# Fitting a Minibinder to a Histidine Kinase

This site on an alphaproteobacterial histidine kinase mixes oily and charged chemistry. A hydrophobic helix face lies beside a run of aspartates, while nearby loops set a proline among basic side chains. A binder must cover the nonpolar surface without stranding polar groups away from water. All structures and effects on binding here are computed from a model of the interface, not measured.

Target sequence: MPLILLADDDDILADLVRFRLESEGHRLIVASDGAQAVELAREHRPDLIILDSMMPILTGPEALRRIREDAETAGIPVVMLTSRKGEDDVVSALKLGANEYITKPFRPQELAARVESVLRQSGKGGNAA

Starting three-helix minibinder: SAKERFARRLRKKLPGQIAVFEAIRREEGLGPGDPAFIDRLEEKLSERQTMRIILLIELLQMP

Here is the predicted structure of the unmutated complex.
């Protein structure tokens, strides 16, 4: 069962995303800021990290940099959640090593499909029943 | 059910976004499956509010 770290300071959005992804057989842990995301990534070594771009303490790109710089977490696939107006942020995130990005607003099925695709490509995909 | 109790709690936090969703559906004839639906939501709601309501609608399978 894949473990997913979701980092987003919007607690309502995080609850909704958690509920959707858990209904598909994933386990979630939630960080409310970028610093907590880096800490939980090191502690739990999740199979995938979802980072919102704009968070307090550390932004998504700042957290991504920290994750890529630490050998213990550098290999964990990362999906960034970006604003439509953040095209320059998308280029920066990909340069820093994000595996995928999703622009807001997104449908929950788009997020779920992208998560499954990234997990499958990394060899960490969910159960094949 | 746990899903229905969860959804009920979140509906209470999002009455304005739900009202906009219902108005678009009722008054413009647009539903979640219509390509223009998200654009209409964004005209009346912030990006954050739009994202919240889209996820809620899909979770509840609202028409």
């Amino acid at each position: 069962m894949p473990l997913i770290l979701l980092a987003d300071d919007d607690d309502i959005l995080a609850d909704l995303v958690r509920f959707r992804l858990e209904s598909e057989g994933h386990r979630l842990i939630v960080a409310s800021d970028g610093a907590q995301a880096v800490e939980l990534a090191r502690e739990h070594r999740p199979d995938l990290i979802i980072l919102d771009s704009m968070m307090p303490i550390l932004t998504g790109p700042e957290a991504l940099r920290r994750i890529r710089e630490d050998a213990e977490t550098a290999g964990i696939p990362v999906v960034m959640l970006t604003s439509r107006k953040g095209e320059d942020d998308v280029v920066s995130a990909l340069k820093l090593g994000a595996n995928e990005y999703i622009t807001k607003p997104f449908r929950p099925q788009e997020l779920a499909a992208r998560v499954e695709s990234v997990l499958r490509q990394s060899g960490k995909g969910g159960n094949a029943a | 059910s746990a899903k229905e109790r969860f959804a009920r709690r979140l509906r209470k936090k999002l009455p304005g976004q739900i009202a906009v969703f219902e108005a678009i559906r009722r008054e413009e004839g647009l539903g979640p499956g219509d390509p223009a639906f998200i654009d209409r939501l964004e005209e009346k709601l912030s990006e954050r509010q739009t994202m919240r309501i889209i996820l809620l609608i899909e979770l509840l399978q609202m028409p």

Each variant is built on, and compared with, the working design, the most favorable so far. Substitutions are always in the binder, and the target's residues are identified as such.

## 1. E42→M + M51→Q

Together, E42→M + M51→Q are expected to enhance affinity. On helix 3, Q51 keeps methionine's contacts with target L13, P105 and F106 and adds a hydrogen bond to the F106 backbone. On helix 2, M42 stays against target P105 but gives up a salt bridge to target R84, which binder D39 takes over. Either substitution could be responsible, and both enter the working design.

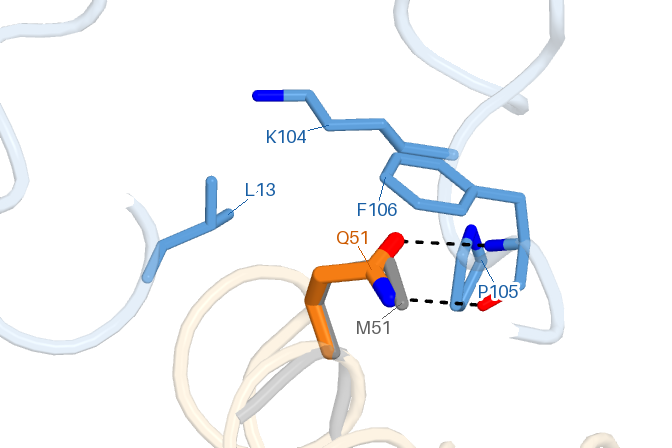
M51→Q beside target L13, K104, P105 and F106, with the old side chain gray, the new one orange and target residues blue. Each close-up shows one of several predicted models, with close polar atoms joined by dashes; the discussion ignores those that don't recur across predictions.

## 2. Q51→H

Q51→H underperforms in silico, so glutamine stays. Histidine preserves the hydrogen bond to target F106 and also touches target K104, while binder L14 leaves target I12. The bond alone seems insufficient; a rigid ring may fit this loop less comfortably than a flexible amide.

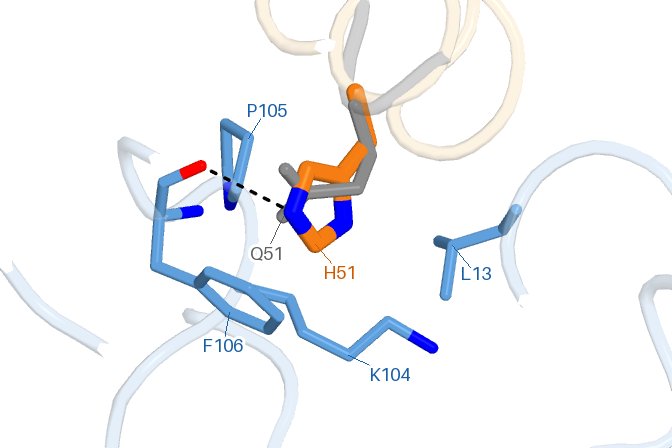
Q51→H among target L13, K104, P105 and F106.

## 3. G33→N + R52→Q

With G33→N + R52→Q, the binder is predicted to bind more tightly, and both are kept. On helix 3, Q52 replaces a salt bridge to target D10 with a hydrogen bond and close packing, still touching target I12. Loop residue 33 only grazes target R107 before and after. This points toward Q52, although neither substitution is tested alone.

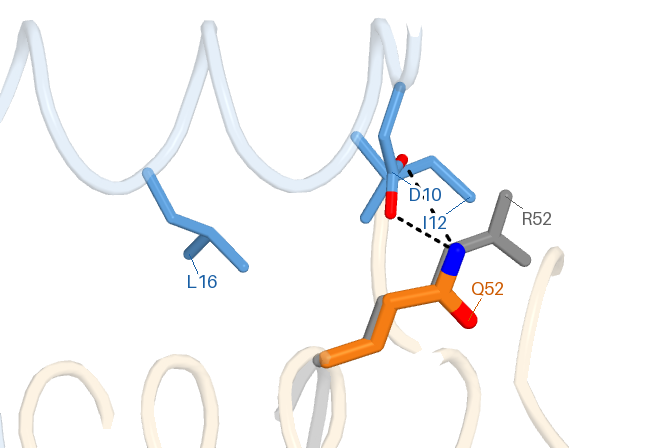
R52→Q near target D10, I12 and L16.

## 4. Q52→M

Q52→M is predicted to destabilize the complex and is dropped. Methionine lies against target I12 and L13 but loses the hydrogen bond to target D10, and polar links to target S83 and D9 disappear elsewhere. The aspartate probably prefers a neighbor that can donate a hydrogen bond.

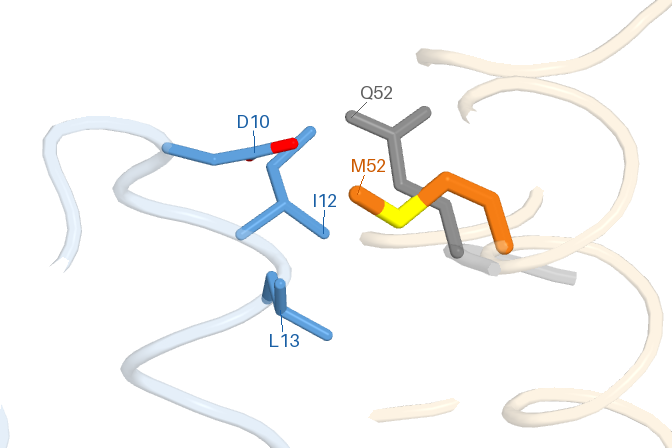
Q52→M with target D10, I12 and L13.

## 5. F6→R + L14→A

The helix 1 pair F6→R + L14→A is expected to reduce affinity, and neither is kept. F6 spans target D15, L16 and F19, whereas arginine meets only F19; alanine scarcely reaches target I12, which leucine covered. New salt bridges elsewhere apparently cannot repay the lost hydrophobic packing.

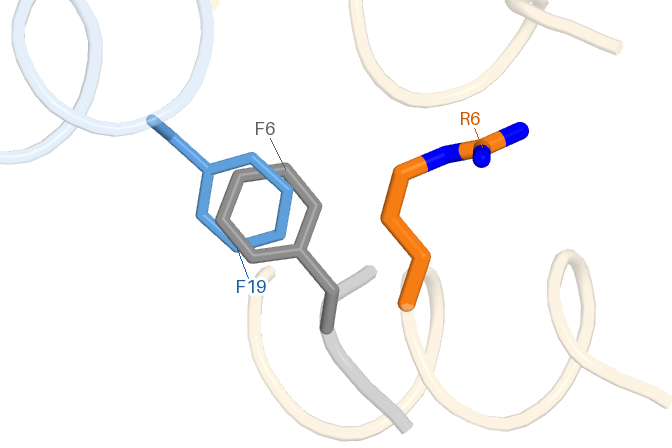
F6→R beside target F19, with the old binder laid onto the new pose.

## 6. L56→F

L56→F outperforms in silico and joins the working design. Both side chains rest against target L16 from helix 3. A broader ring might fill the space better, but the unchanged contacts do not explain the gain.

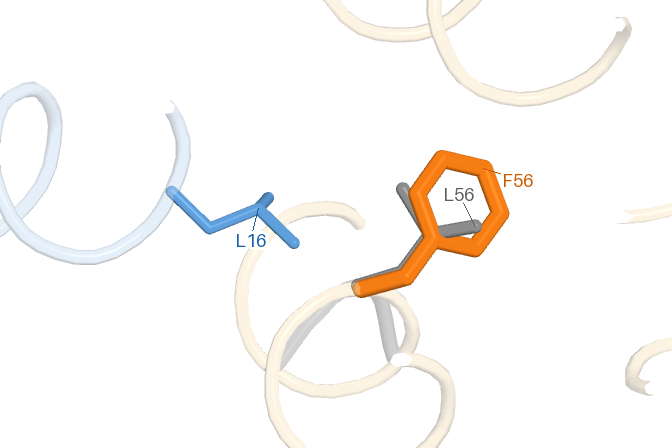
L56→F next to target L16.

## 7. I54→L + E58→K

The variant carrying I54→L + E58→K is predicted to bind far more weakly and is set aside. I54 fits against target P105 and R107, while leucine merely brushes that stretch. K58 still touches target P108 but loses the salt bridge to R107, bringing like charges together. Altered branching and reversed charge may both contribute.

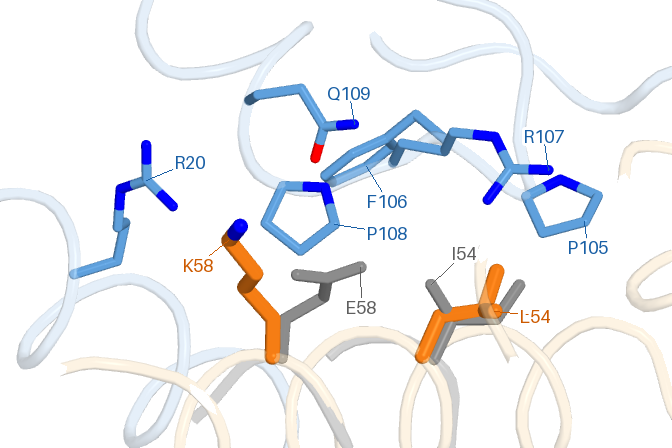
I54→L + E58→K with target R20 and P105 through Q109.

## 8. T50→Y

T50→Y is expected to reduce affinity sharply, so threonine remains on helix 3. Either residue touches target P105, but with tyrosine, binder P32, D39 and M42 lose their respective links to target R107, R84 and P105. The bulky ring plausibly pushes the binder's loop and helix 2 away.

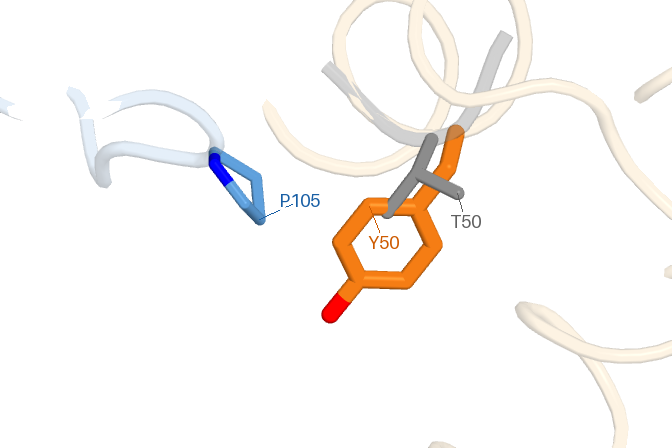
T50→Y against target P105.

## 9. Q51→F

Q51→F underperforms by a wide margin in silico and is discarded. Phenylalanine adds target L13 and K104 to the existing packing but cannot hydrogen-bond to the target F106 backbone. Binder M42 and E47 also lose contacts. The ring likely crowds the loop while leaving a backbone group unpaired.

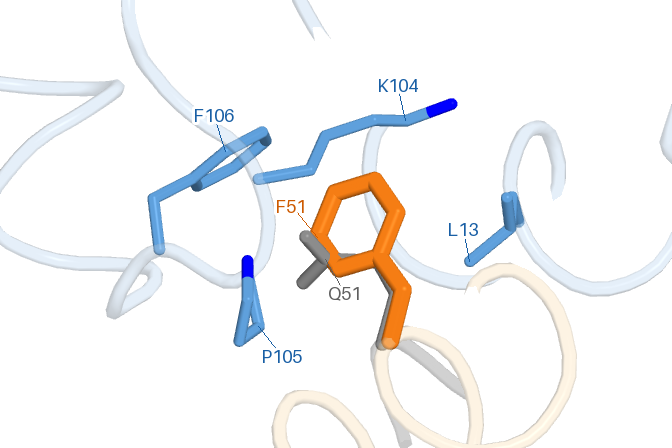
Q51→F amid target L13, K104, P105 and F106.

## 10. F6→L

F6→L is predicted to stabilize the complex and is carried forward. Leucine keeps target F19 but releases target D15 and L16, while binder L10 gains contact with target I12. A smaller hydrophobic residue may let helix 1 settle better, even though it touches less itself.

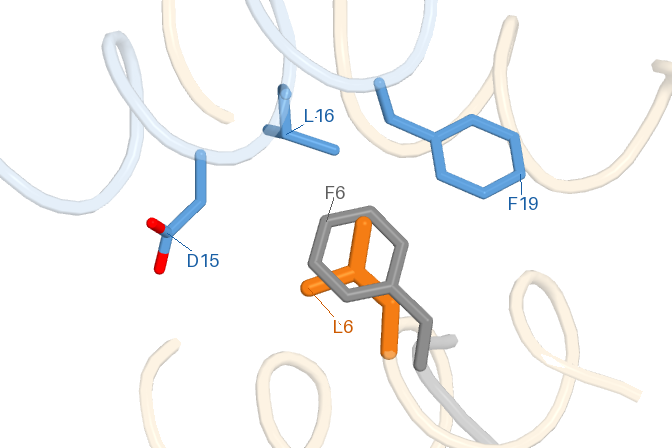
F6→L facing target D15, L16 and F19.

## 11. L6→V

After L6→V, the binder is predicted to bind more weakly, so leucine stays. Valine still meets target F19; elsewhere, binder I38 parts from target R107. The local contacts offer no clear cause, though valine is shorter and generally less suited to helices.

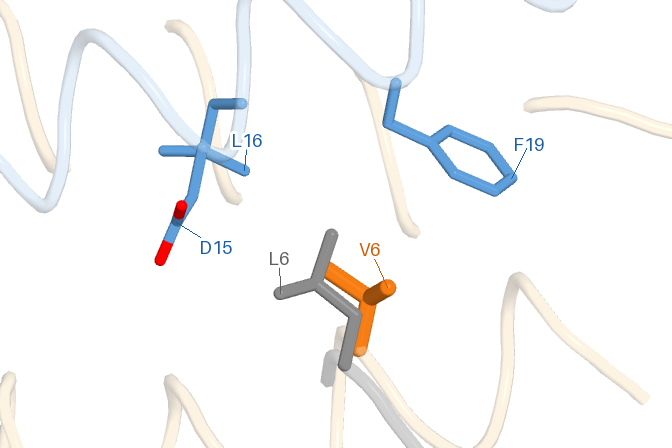
L6→V facing target D15, L16 and F19.

## 12. M42→W + L59→Y

M42→W + L59→Y underperforms the working design in silico and is not adopted. W42 adds target R84 to its contact with target P105, and Y59 on helix 3 keeps leucine's partners, target L16 and F19. Binder L6, however, loses F19, suggesting that added bulk displaces a neighbor.

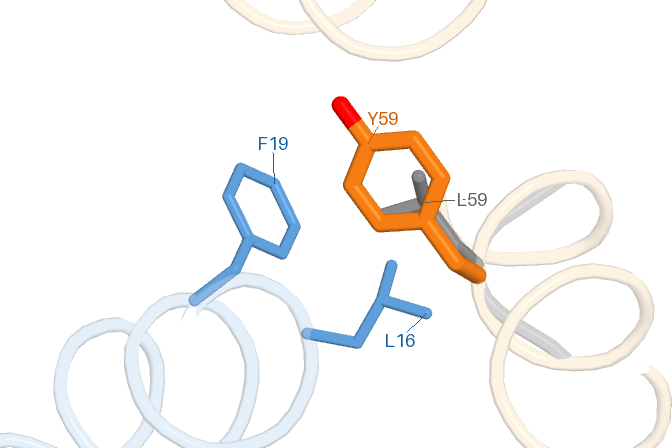
L59→Y alongside target L16 and F19.

## 13. K13→R + L14→F

Combining K13→R + L14→F is expected to reduce affinity, and both are left behind. The two positions remain on target I12, and R13 gains a salt bridge to target D11, but binder L10 loses I12. Larger residues may crowd that isoleucine, and an exposed salt bridge often adds little.

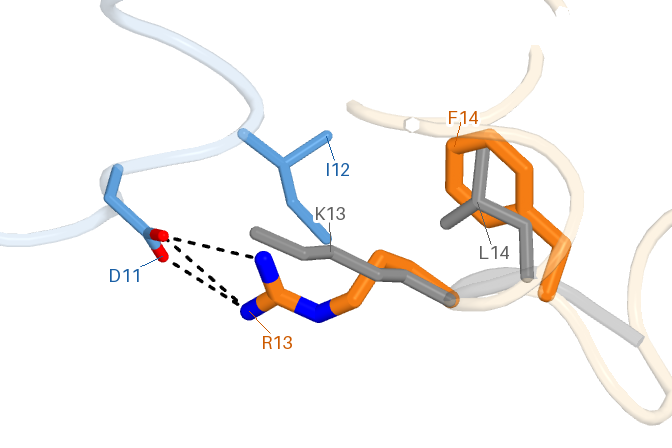
K13→R + L14→F around target D11 and I12.

## 14. E47→Q

E47→Q leaves predicted affinity about the same, and the working design keeps glutamate. On helix 3, glutamine still sits against target S83 and K104 but loses hydrogen bonds to S83 and the target R84 backbone. Those bonds may only just offset the cost of taking a charge out of water.

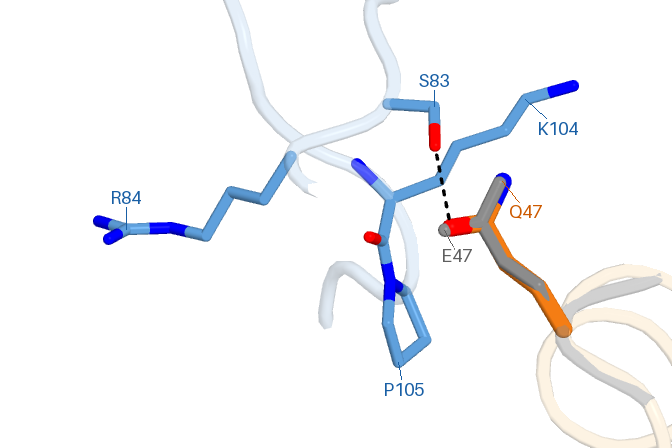
E47→Q near target S83, R84, K104 and P105.

## 15. Q51→W + I54→Q

Q51→W + I54→Q is predicted to destabilize the complex severely and is rejected. Tryptophan touches target K104 and P105 but forfeits the bond to target F106. Q54 only skims P105, where isoleucine sat firmly, and target R107 loses contacts with binder positions 32, 38 and 54. Both substitutions could disturb the fit along this loop.

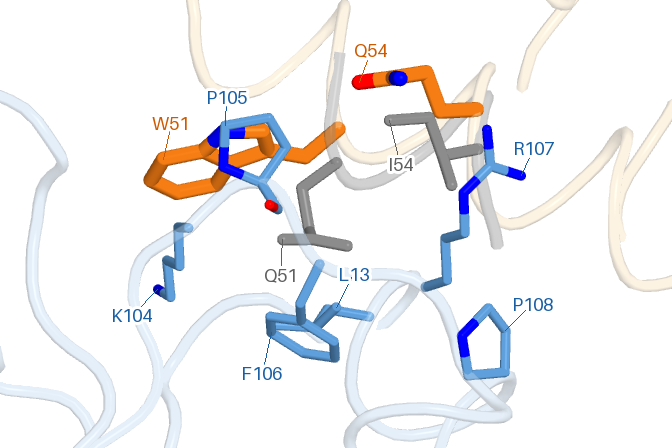
Q51→W + I54→Q with target L13 and K104 through P108.

## 16. K3→I + M62→Q

For K3→I + M62→Q, the prediction is weaker binding, so neither is retained. On helix 1, isoleucine meets target F19 as lysine did. Near the binder's C terminus, M62 lies across target F19 and R20, whereas glutamine finds no lasting partner. That lost cover is the likelier cause, though it is not isolated.

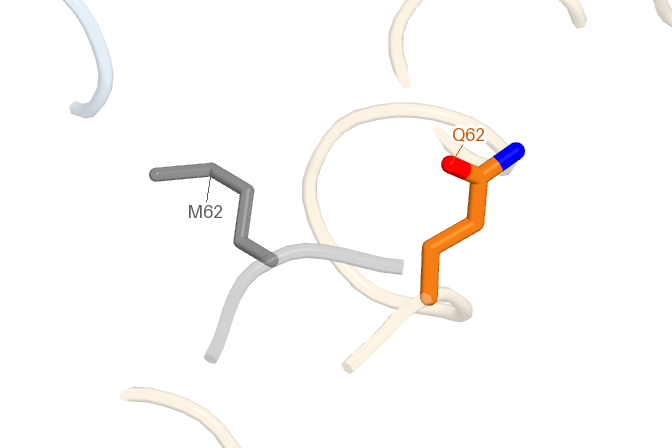
M62→Q, with the old binder laid onto the new pose and no target residue close enough to draw.

## 17. A2→Y + Q52→Y

A2→Y + Q52→Y is expected to reduce affinity greatly, leaving the working design unchanged. Y2 on helix 1 reaches target F19, which alanine hardly did. Y52 keeps a hydrogen bond to target D10 but loses target I12, as does binder L14. The larger residue may fit poorly there, although Y2 could share the blame.

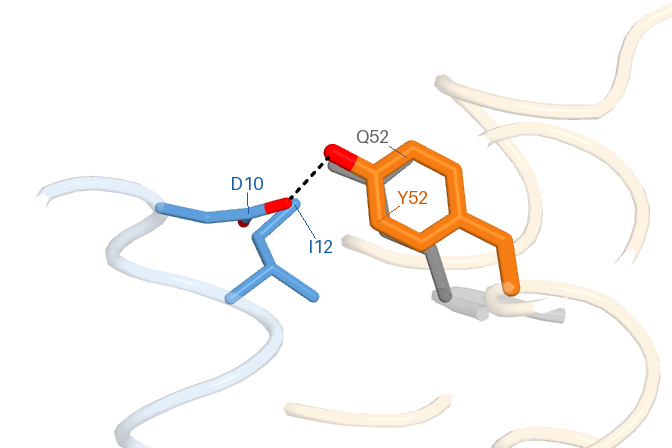
Q52→Y beside target D10 and I12.

## What this target wants

The best design overall carries F6→L + G33→N + E42→M + M51→Q + R52→Q + L56→F and far outperforms the starting binder in silico.

Final sequence: SAKERLARRLRKKLPGQIAVFEAIRREEGLGPNDPAFIDRLMEKLSERQTQQIILFIELLQMP

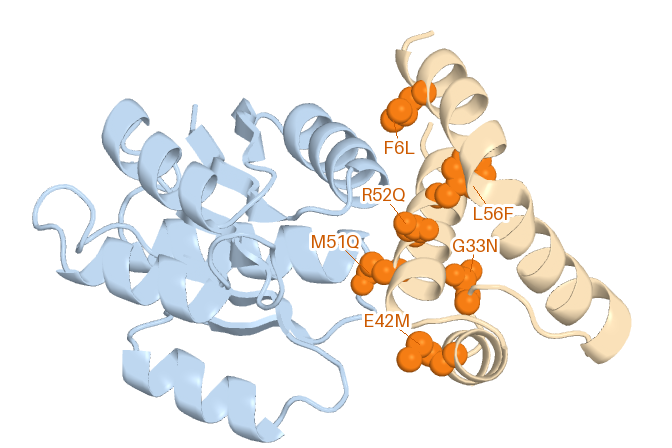
The final complex, with the target pale blue, the binder pale orange and side chains that differ from the start as orange spheres.

The predictions favor an interface centered on helix 3, with slender polar residues at two points: Q51 bonds to the target F106 backbone, and Q52 bonds to target D10 while touching target I12. They also favor compact T50 against target P105, and hydrophobic I54 together with acidic E58 beside target R107. Position 47 accepts either acid or amide.

Over target I12, L16 and F19, the models prefer mostly medium-sized hydrophobic residues: binder L6, L10, L14, L55, L59 and M62. Phenylalanine is favored at 56, although it holds no steady target contact in the final model.

The predictions argue against rings at 50 and 51, methionine at 52 and valine at 6. Paired substitutions further caution against a positive charge at 58 and extra bulk at 14, 42, 52 or 59, where gains can come at a neighbor's expense.